The target is HPr, the phosphocarrier protein of the phosphotransferase system, from Fusobacteriales.

Target sequence: MEIELTVNNASGLHSRPAGKLVNTAVKFKSEIMLYNGDKTANAKRILSLLKLGASKGSRIKVVIEGEDEKEAMTEIKRLFYNNFGE

Starting binder sequence: SREEARREERRFRRLMARIEREARRRFPELSEEEFRRVFGLARALAIEFHLGFPREEQLALMERFYEASREDPEYSEESSELVGFVYEQVKAQ

A model of the two together, with the target as the first chain:
């Protein structure tokens, strides 16, 4: 499954939003990959996310593949839509 | 309250300063540039996770940072061990 989501956080996908994303992503067996242009990140790895360079306004392609991909996509969308609780 | 959060942030920053001094003694082989880069990020993450998450989640995120650093080509064996040291010191609090 894939979708394009926008980072709306003023400081982008910084340490606190990245931590929340990791905490959510590790609950699922599916592979969860984020794309910011030519940069990629594994949503289960905090350093990978921090290196993604996702600033405010970044359009992120989220690709989720696995047995629980529908449930994972629902929760990942929820995180983005509520700006990671910010 | 905001004042309680500011006091807790100051307390935790003092802890990180103590950890930095011990880390410099324990990892003298790291260049100043590498130490500042690796410890600087470890410190920033430790503070943000401490302030932003319950303790159990704070520690899990710091552990994941350590695990990731061991696999990251930008981290030498020594600098990934520095991340591990920061994790253990934060965990010991």
């Amino acid at each position: 499954m894939e979708i394009e989501l926008t980072v709306n956080n003023a400081s982008g996908l910084h340490s606190r939003p990245a931590g929340k994303l990791v905490n959510t992503a590790v609950k699922f067996k599916s592979e969860i990959m984020l794309y910011n242009g030519d940069k990629t990140a594994n949503a289960k790895r905090i350093l990978s996310l921090l290196k993604l360079g996702a600033s405010k306004g970044s359009r992120i392609k989220v690709v989720i593949e696995g047995e629980d991909e529908k449930e994972a996509m629902t929760e990942i969308k929820r995180l983005f839509y509520n700006n990671f609780g910010e | 309250s905001r004042e309680e959060a500011r006091r807790e942030e100051r307390r935790f920053r003092r802890l990180m300063a103590r950890i930095e001094r011990e880390a410099r003694r324990r990892f003298p082989e790291l260049s100043e540039e590498e130490f500042r880069r690796v410890f600087g990020l470890a410190r920033a993450l430790a503070i943000e996770f401490h302030l932003g998450f319950p303790r159990e989640e704070q520690l899990a995120l710091m552990e994941r940072f350590y695990e990731a650093s061991r696999e990251d080509p930008e981290y030498s064996e020594e600098s990934s061990e520095l991340v591990g040291f920061v994790y253990e010191q934060v965990k010991a609090q």

Nothing here rests on a binding measurement; the structures and the effects of every change are computed predictions.

The first variant, L61D, was predicted to bind far worse than the starting design. Leu61, on the binder's third helix, had rested against Gly19, Val22 and Asn23 of the target, and with aspartate in its place the complex could no longer be modelled with confidence. Glycine and valine offer a largely nonpolar surface, so a carboxylate there probably had to shed water without finding a compensating charge. The starting design remained the template for the next change.

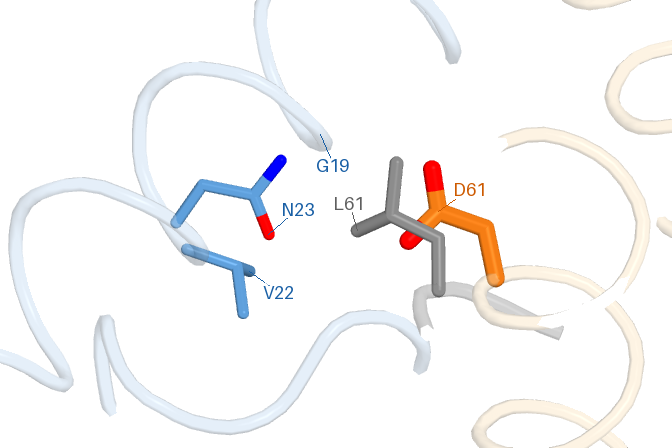
L61D beside target residues Gly19, Val22 and Asn23, with the old side chain in gray, the new one in orange and the target's residues in blue. The close-ups each come from a single predicted structure, whose polar contacts are dashed; some don't hold up in repeat predictions, and the text doesn't count them.

R70K raised the predicted affinity. Neither the arginine nor the lysine at this position on the binder's third helix made a persistent contact with the target, and both carry a positive charge. The contacts therefore did not explain the gain, but Lys70 was carried forward into the template.

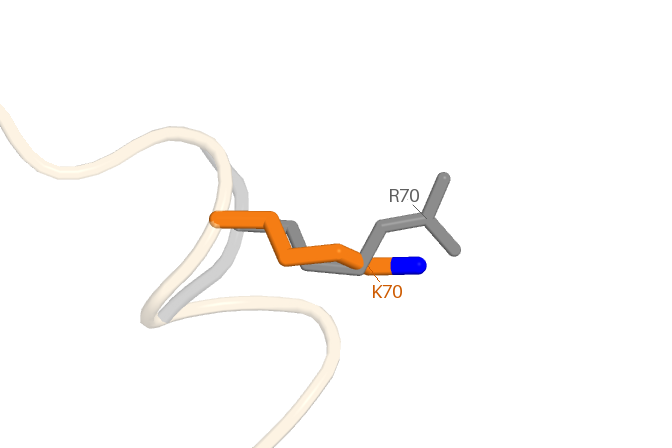
R70K, with no target residue near enough to be drawn.

With L41I, the design became a poorer predicted binder. Leu41, on the binder's second helix, had only grazed the target's Leu47, and isoleucine kept no lasting contact at all. Elsewhere, the binder's Phe53 came away from the target's Arg16. Isoleucine branches closer to the backbone than leucine does and may have shifted the helix a little, so Leu41 was retained.

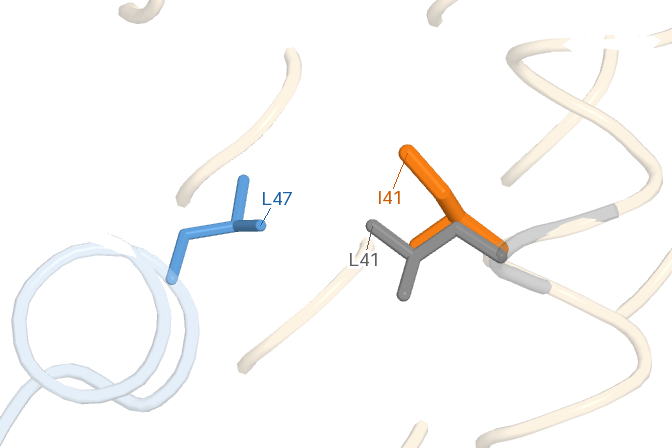
L41I and the target's Leu47.

A68G brought a large predicted gain. Ala68, on the binder's third helix, had sat against the target's Leu47, whereas glycine only brushed it. At the same time the binder's Arg64, one turn back along the helix, acquired a hydrogen bond to the backbone of the target's Lys44. Glycine usually costs a helix some stability, but removing the methyl group may have let this one settle closer to the target. Gly68 joined Lys70 in the template.

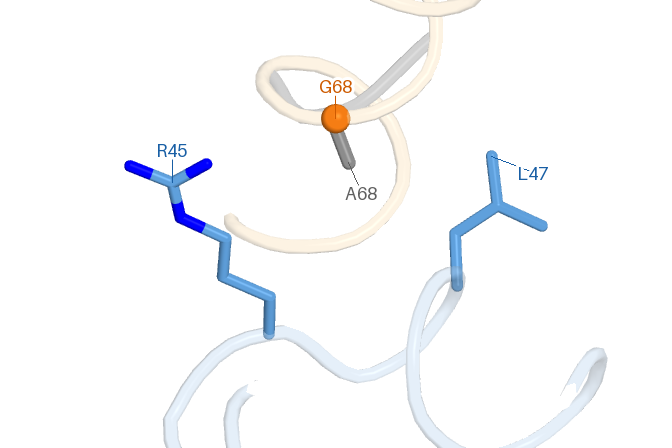
A68G with the target's Arg45 and Leu47.

Predicted affinity was much lower for F53M. From the loop after the binder's second helix, Phe53 had lain across Arg16, Gly19 and Lys20 of the target; methionine gave up that footprint and merely skimmed Asn23. A glycine in a helix leaves a shallow hollow, here flanked by the long carbon stems of arginine and lysine. A flat ring probably covered it better than a thin, flexible chain could.

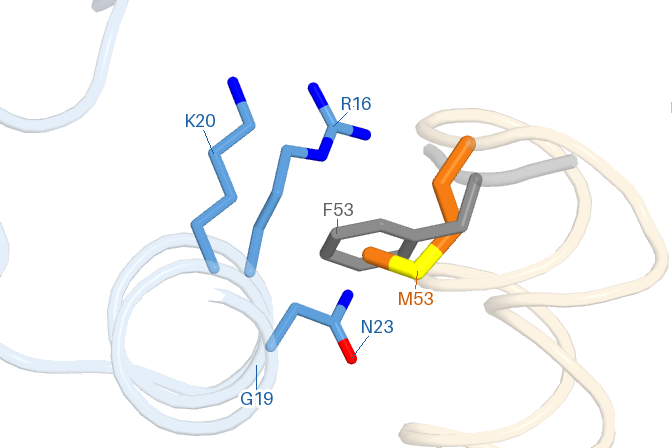
F53M with Arg16, Gly19, Lys20 and Asn23 of the target.

F53E, at the same position, was also predicted to weaken binding greatly. Glutamate made only a faint contact with the target's Lys20, and the surrounding interface rearranged. The binder's Glu48 exchanged the salt bridge it had by then formed with the target's Arg16 for hydrogen bonds to Ser15 and the Arg16 backbone. The binder's Leu41 took over the target's Leu50 from Leu45, and the binder's Phe49 lost the target's Ile46. Despite the positive charges nearby, this site seemed to need the ring's surface more than an opposite charge, and Phe53 stayed.

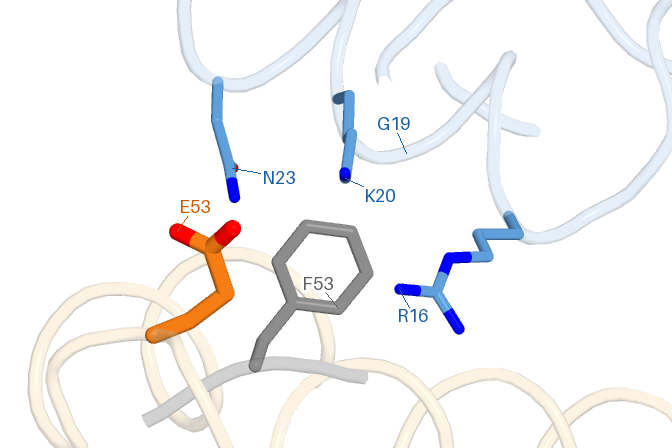
F53E with the target's Arg16, Gly19, Lys20 and Asn23.

The F49I variant was a far poorer predicted binder than the template. Phe49, on the binder's second helix, had spanned the target's Ser15 and Ile46, while isoleucine kept just a glancing contact with Ser15. Both side chains are hydrophobic, so the likely difference was reach and shape, with the shorter, branched one falling short of Ile46.

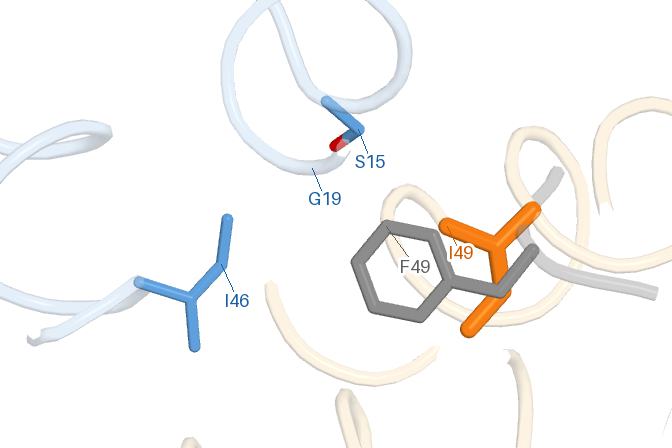
F49I near Ser15, Gly19 and Ile46 of the target.

E48Y was predicted to bind worse. In the template, Glu48 on the binder's second helix leaned against the target's Ser15 and Arg16 and formed a salt bridge with the arginine. Tyrosine preserved the contact with Ser15 but lost Arg16. An aromatic ring can stack on an arginine, but that did not happen in this model, which apparently left nothing to replace the charge pair.

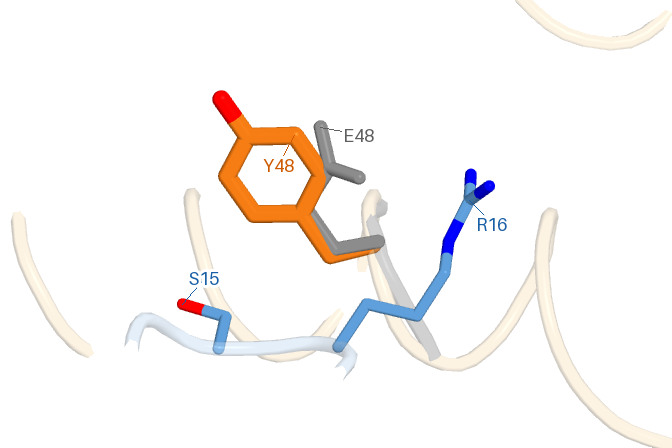
E48Y alongside the target's Ser15 and Arg16.

R64H gave a predicted loss. Arg64, on the binder's third helix, had touched the target's Val26 and hydrogen-bonded to the backbone of Lys44. Histidine did neither and settled against the target's Val22. Its rigid ring may have been unable to present a polar group to that stretch of backbone, and the template kept its arginine.

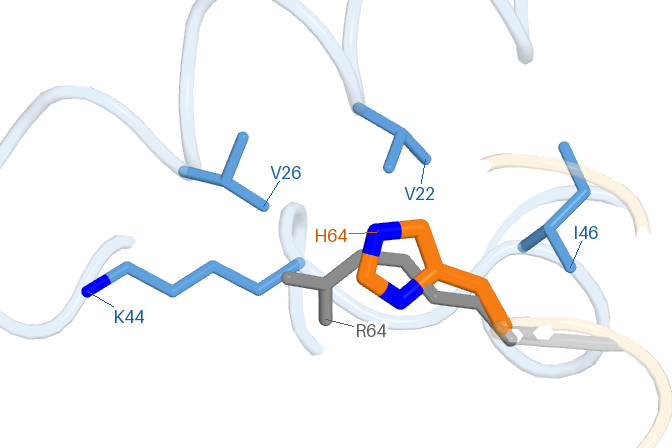
R64H with target residues Val22, Val26, Lys44 and Ile46.

Predicted affinity was lower with E71P. Glu71, late in the binder's third helix, had made a salt bridge with Arg45 in a loop of the target, and proline had no stable contact with the target. Proline both removes the charge and lacks the backbone NH that helical hydrogen bonding uses, so either effect could have contributed.

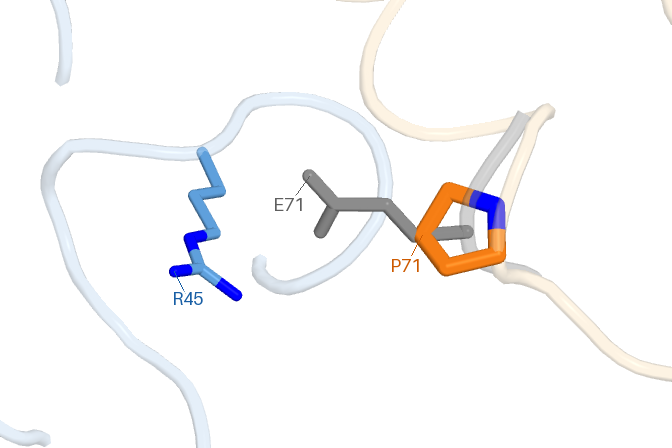
E71P and the target's Arg45.

L45D produced a large predicted loss. Leu45, on the binder's second helix, had nestled against the target's Ser15 and Leu50, whereas aspartate hydrogen-bonded to Ser15 and left Leu50. The binder's Phe65 picked up a contact with Leu50, and its Leu61 slipped off the target's Asn23. The new hydrogen bond was probably poor payment for losing a hydrophobic contact and putting a charge beside a leucine.

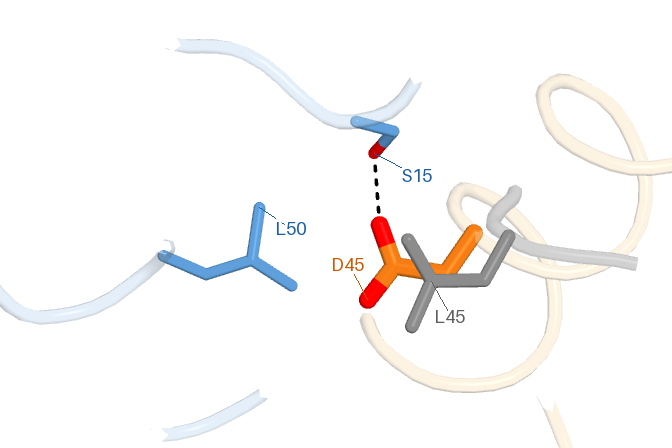
L45D with Ser15 and Leu50 of the target.

E48W was predicted to bind much worse than the template. Like tyrosine before it, tryptophan lay against the target's Ser15 but lost both the close contact and the salt bridge that the binder's Glu48 had made with Arg16. Its bulk may have added to the cost, though the contacts did not show why it fared worse than tyrosine.

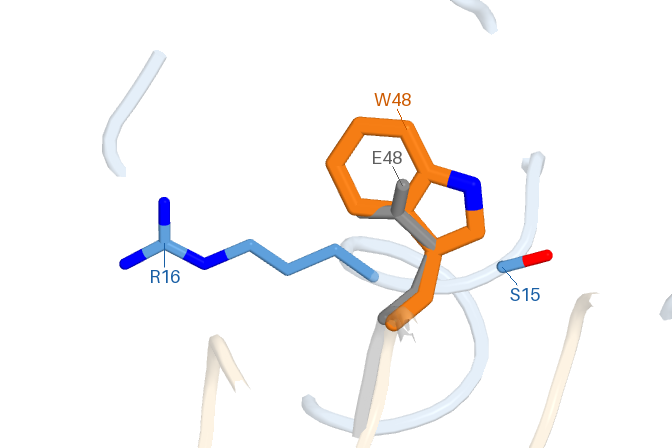
E48W next to the target's Ser15 and Arg16.

For D72K, predicted affinity fell a long way. Asp72, in the loop after the binder's third helix, had rested on the target's Leu47 while forming a salt bridge with Lys51. Lysine lost both interactions and placed its own positive charge close to Lys51. Turning an attraction into a repulsion was the most likely cause, and Asp72 was kept.

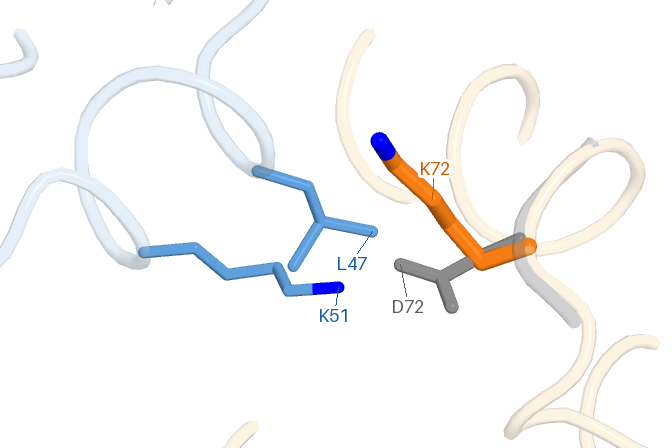
D72K with the target's Leu47 and Lys51.

S69F was predicted to weaken binding markedly. Ser69, on the binder's third helix, had been at the very edge of contact with the target's Leu47. Phenylalanine pressed against that leucine properly, but the binder's Tyr75 lost its own hold on it. With the binder's Phe65 and Asp72 also gathered around Leu47, the extra ring probably crowded a site that was already well filled.

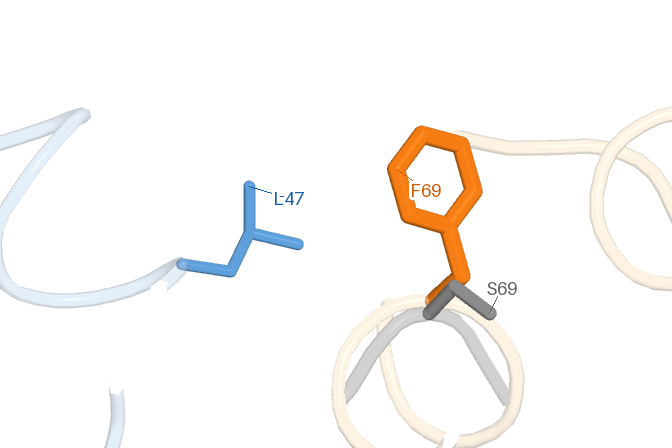
S69F and Leu47 of the target.

E48L likewise made a much poorer predicted binder. Leucine maintained the contact with the target's Ser15 and, like the aromatic replacements, lost Arg16. Since leucine is close to glutamate in size, bulk alone could not readily account for the losses at this binder position. What tyrosine, tryptophan and leucine all lacked was the negative charge, which pointed to the salt bridge as the important feature.

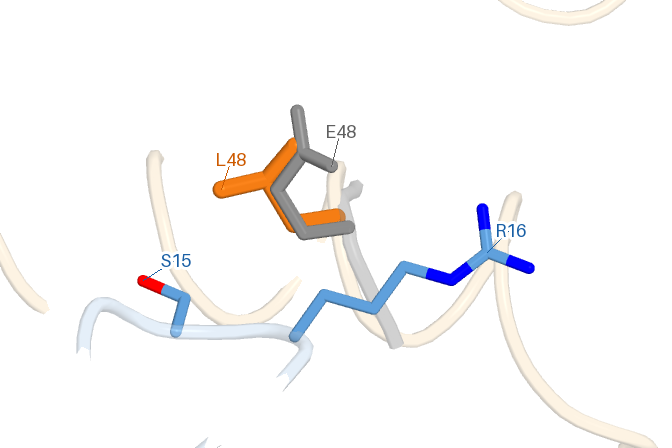
E48L with target residues Ser15 and Arg16.

R64N was predicted to strengthen binding. Asparagine gave up the binder arginine's contact with the target's Val26, but it kept the hydrogen bond to the Lys44 backbone, added one to the Ile46 backbone, and fitted snugly against Arg45 and Ile46. A short amide can both donate and accept hydrogen bonds, which suits exposed main chain. Histidine had also removed the arginine and left Val26, yet had lost predicted affinity, so the backbone bonding was the likelier source of this gain. Asn64 entered the template.

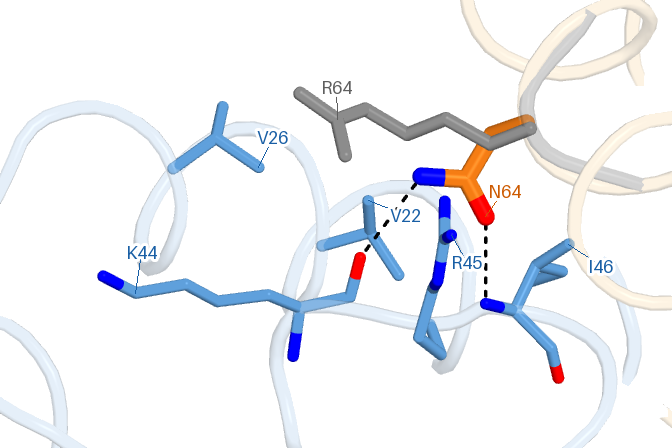
R64N with Val22, Val26, Lys44, Arg45 and Ile46 of the target.

E67I left the predicted affinity essentially unchanged. Glu67, on the binder's third helix, had made only fleeting contact with the target's Arg45, and isoleucine did the same. The glutamate had not formed a salt bridge there, which may be why its charge was dispensable. The change was not carried forward.

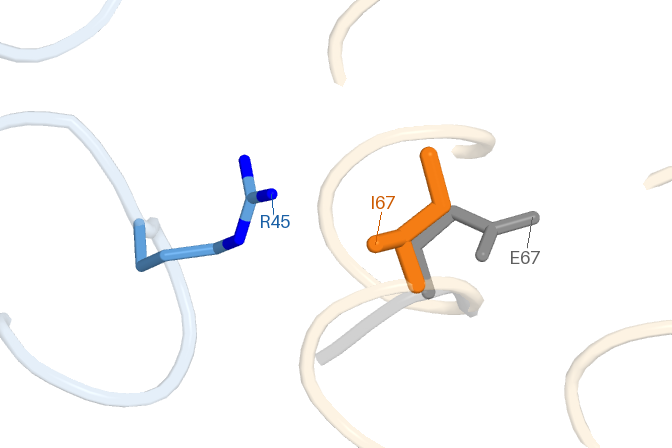
E67I beside the target's Arg45.

The best design overall combined R70K, A68G and R64N. It was predicted to bind far better than the starting design, and its interface was modelled with confidence.

Final binder sequence: SREEARREERRFRRLMARIEREARRRFPELSEEEFRRVFGLARALAIEFHLGFPREEQLALMENFYEGSKEDPEYSEESSELVGFVYEQVKAQ

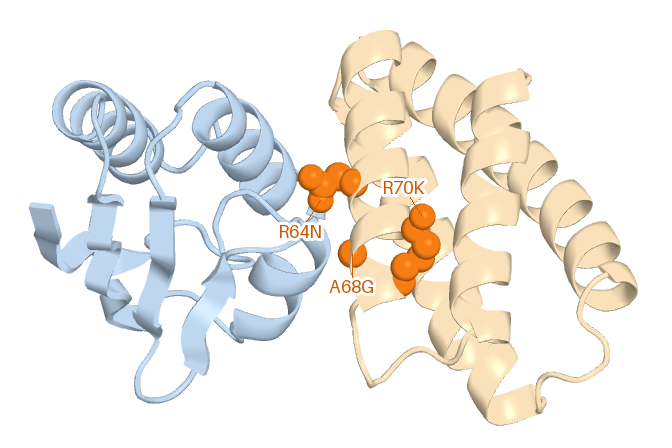
The whole final complex, with the target in pale blue, the binder in pale orange and the side chains that differ from the start as orange spheres.

Taken together, the predictions favored a hydrophobic center of well-matched shape: leucine at binder position 45 against the target's Ser15 and Leu50, leucine at 61 over Gly19, Val22 and Asn23, phenylalanine at 49 reaching Ile46, and phenylalanine at 53 across Arg16, Gly19 and Lys20. Around it they favored acidic side chains facing the target's basic ones, with the binder's Glu48 paired to Arg16, Glu71 to Arg45 and Asp72 to Lys51. The final model also had the binder's Glu74 paired with Lys51, Glu57 hydrogen-bonded to Asn23, and Phe65 and Tyr75 against Leu47, although none of these was varied.

Along the binder's third helix, the predictions preferred small residues: asparagine at 64 to bond with the backbone of the target's Lys44 and Ile46, glycine at 68, and serine over phenylalanine at 69. Lysine at 70 was favored for no evident structural reason. They argued against putting carboxylates in the hydrophobic center, trading its aromatic rings for aliphatic chains, removing or reversing the salt-bridging charges, and adding bulk around the target's Leu47.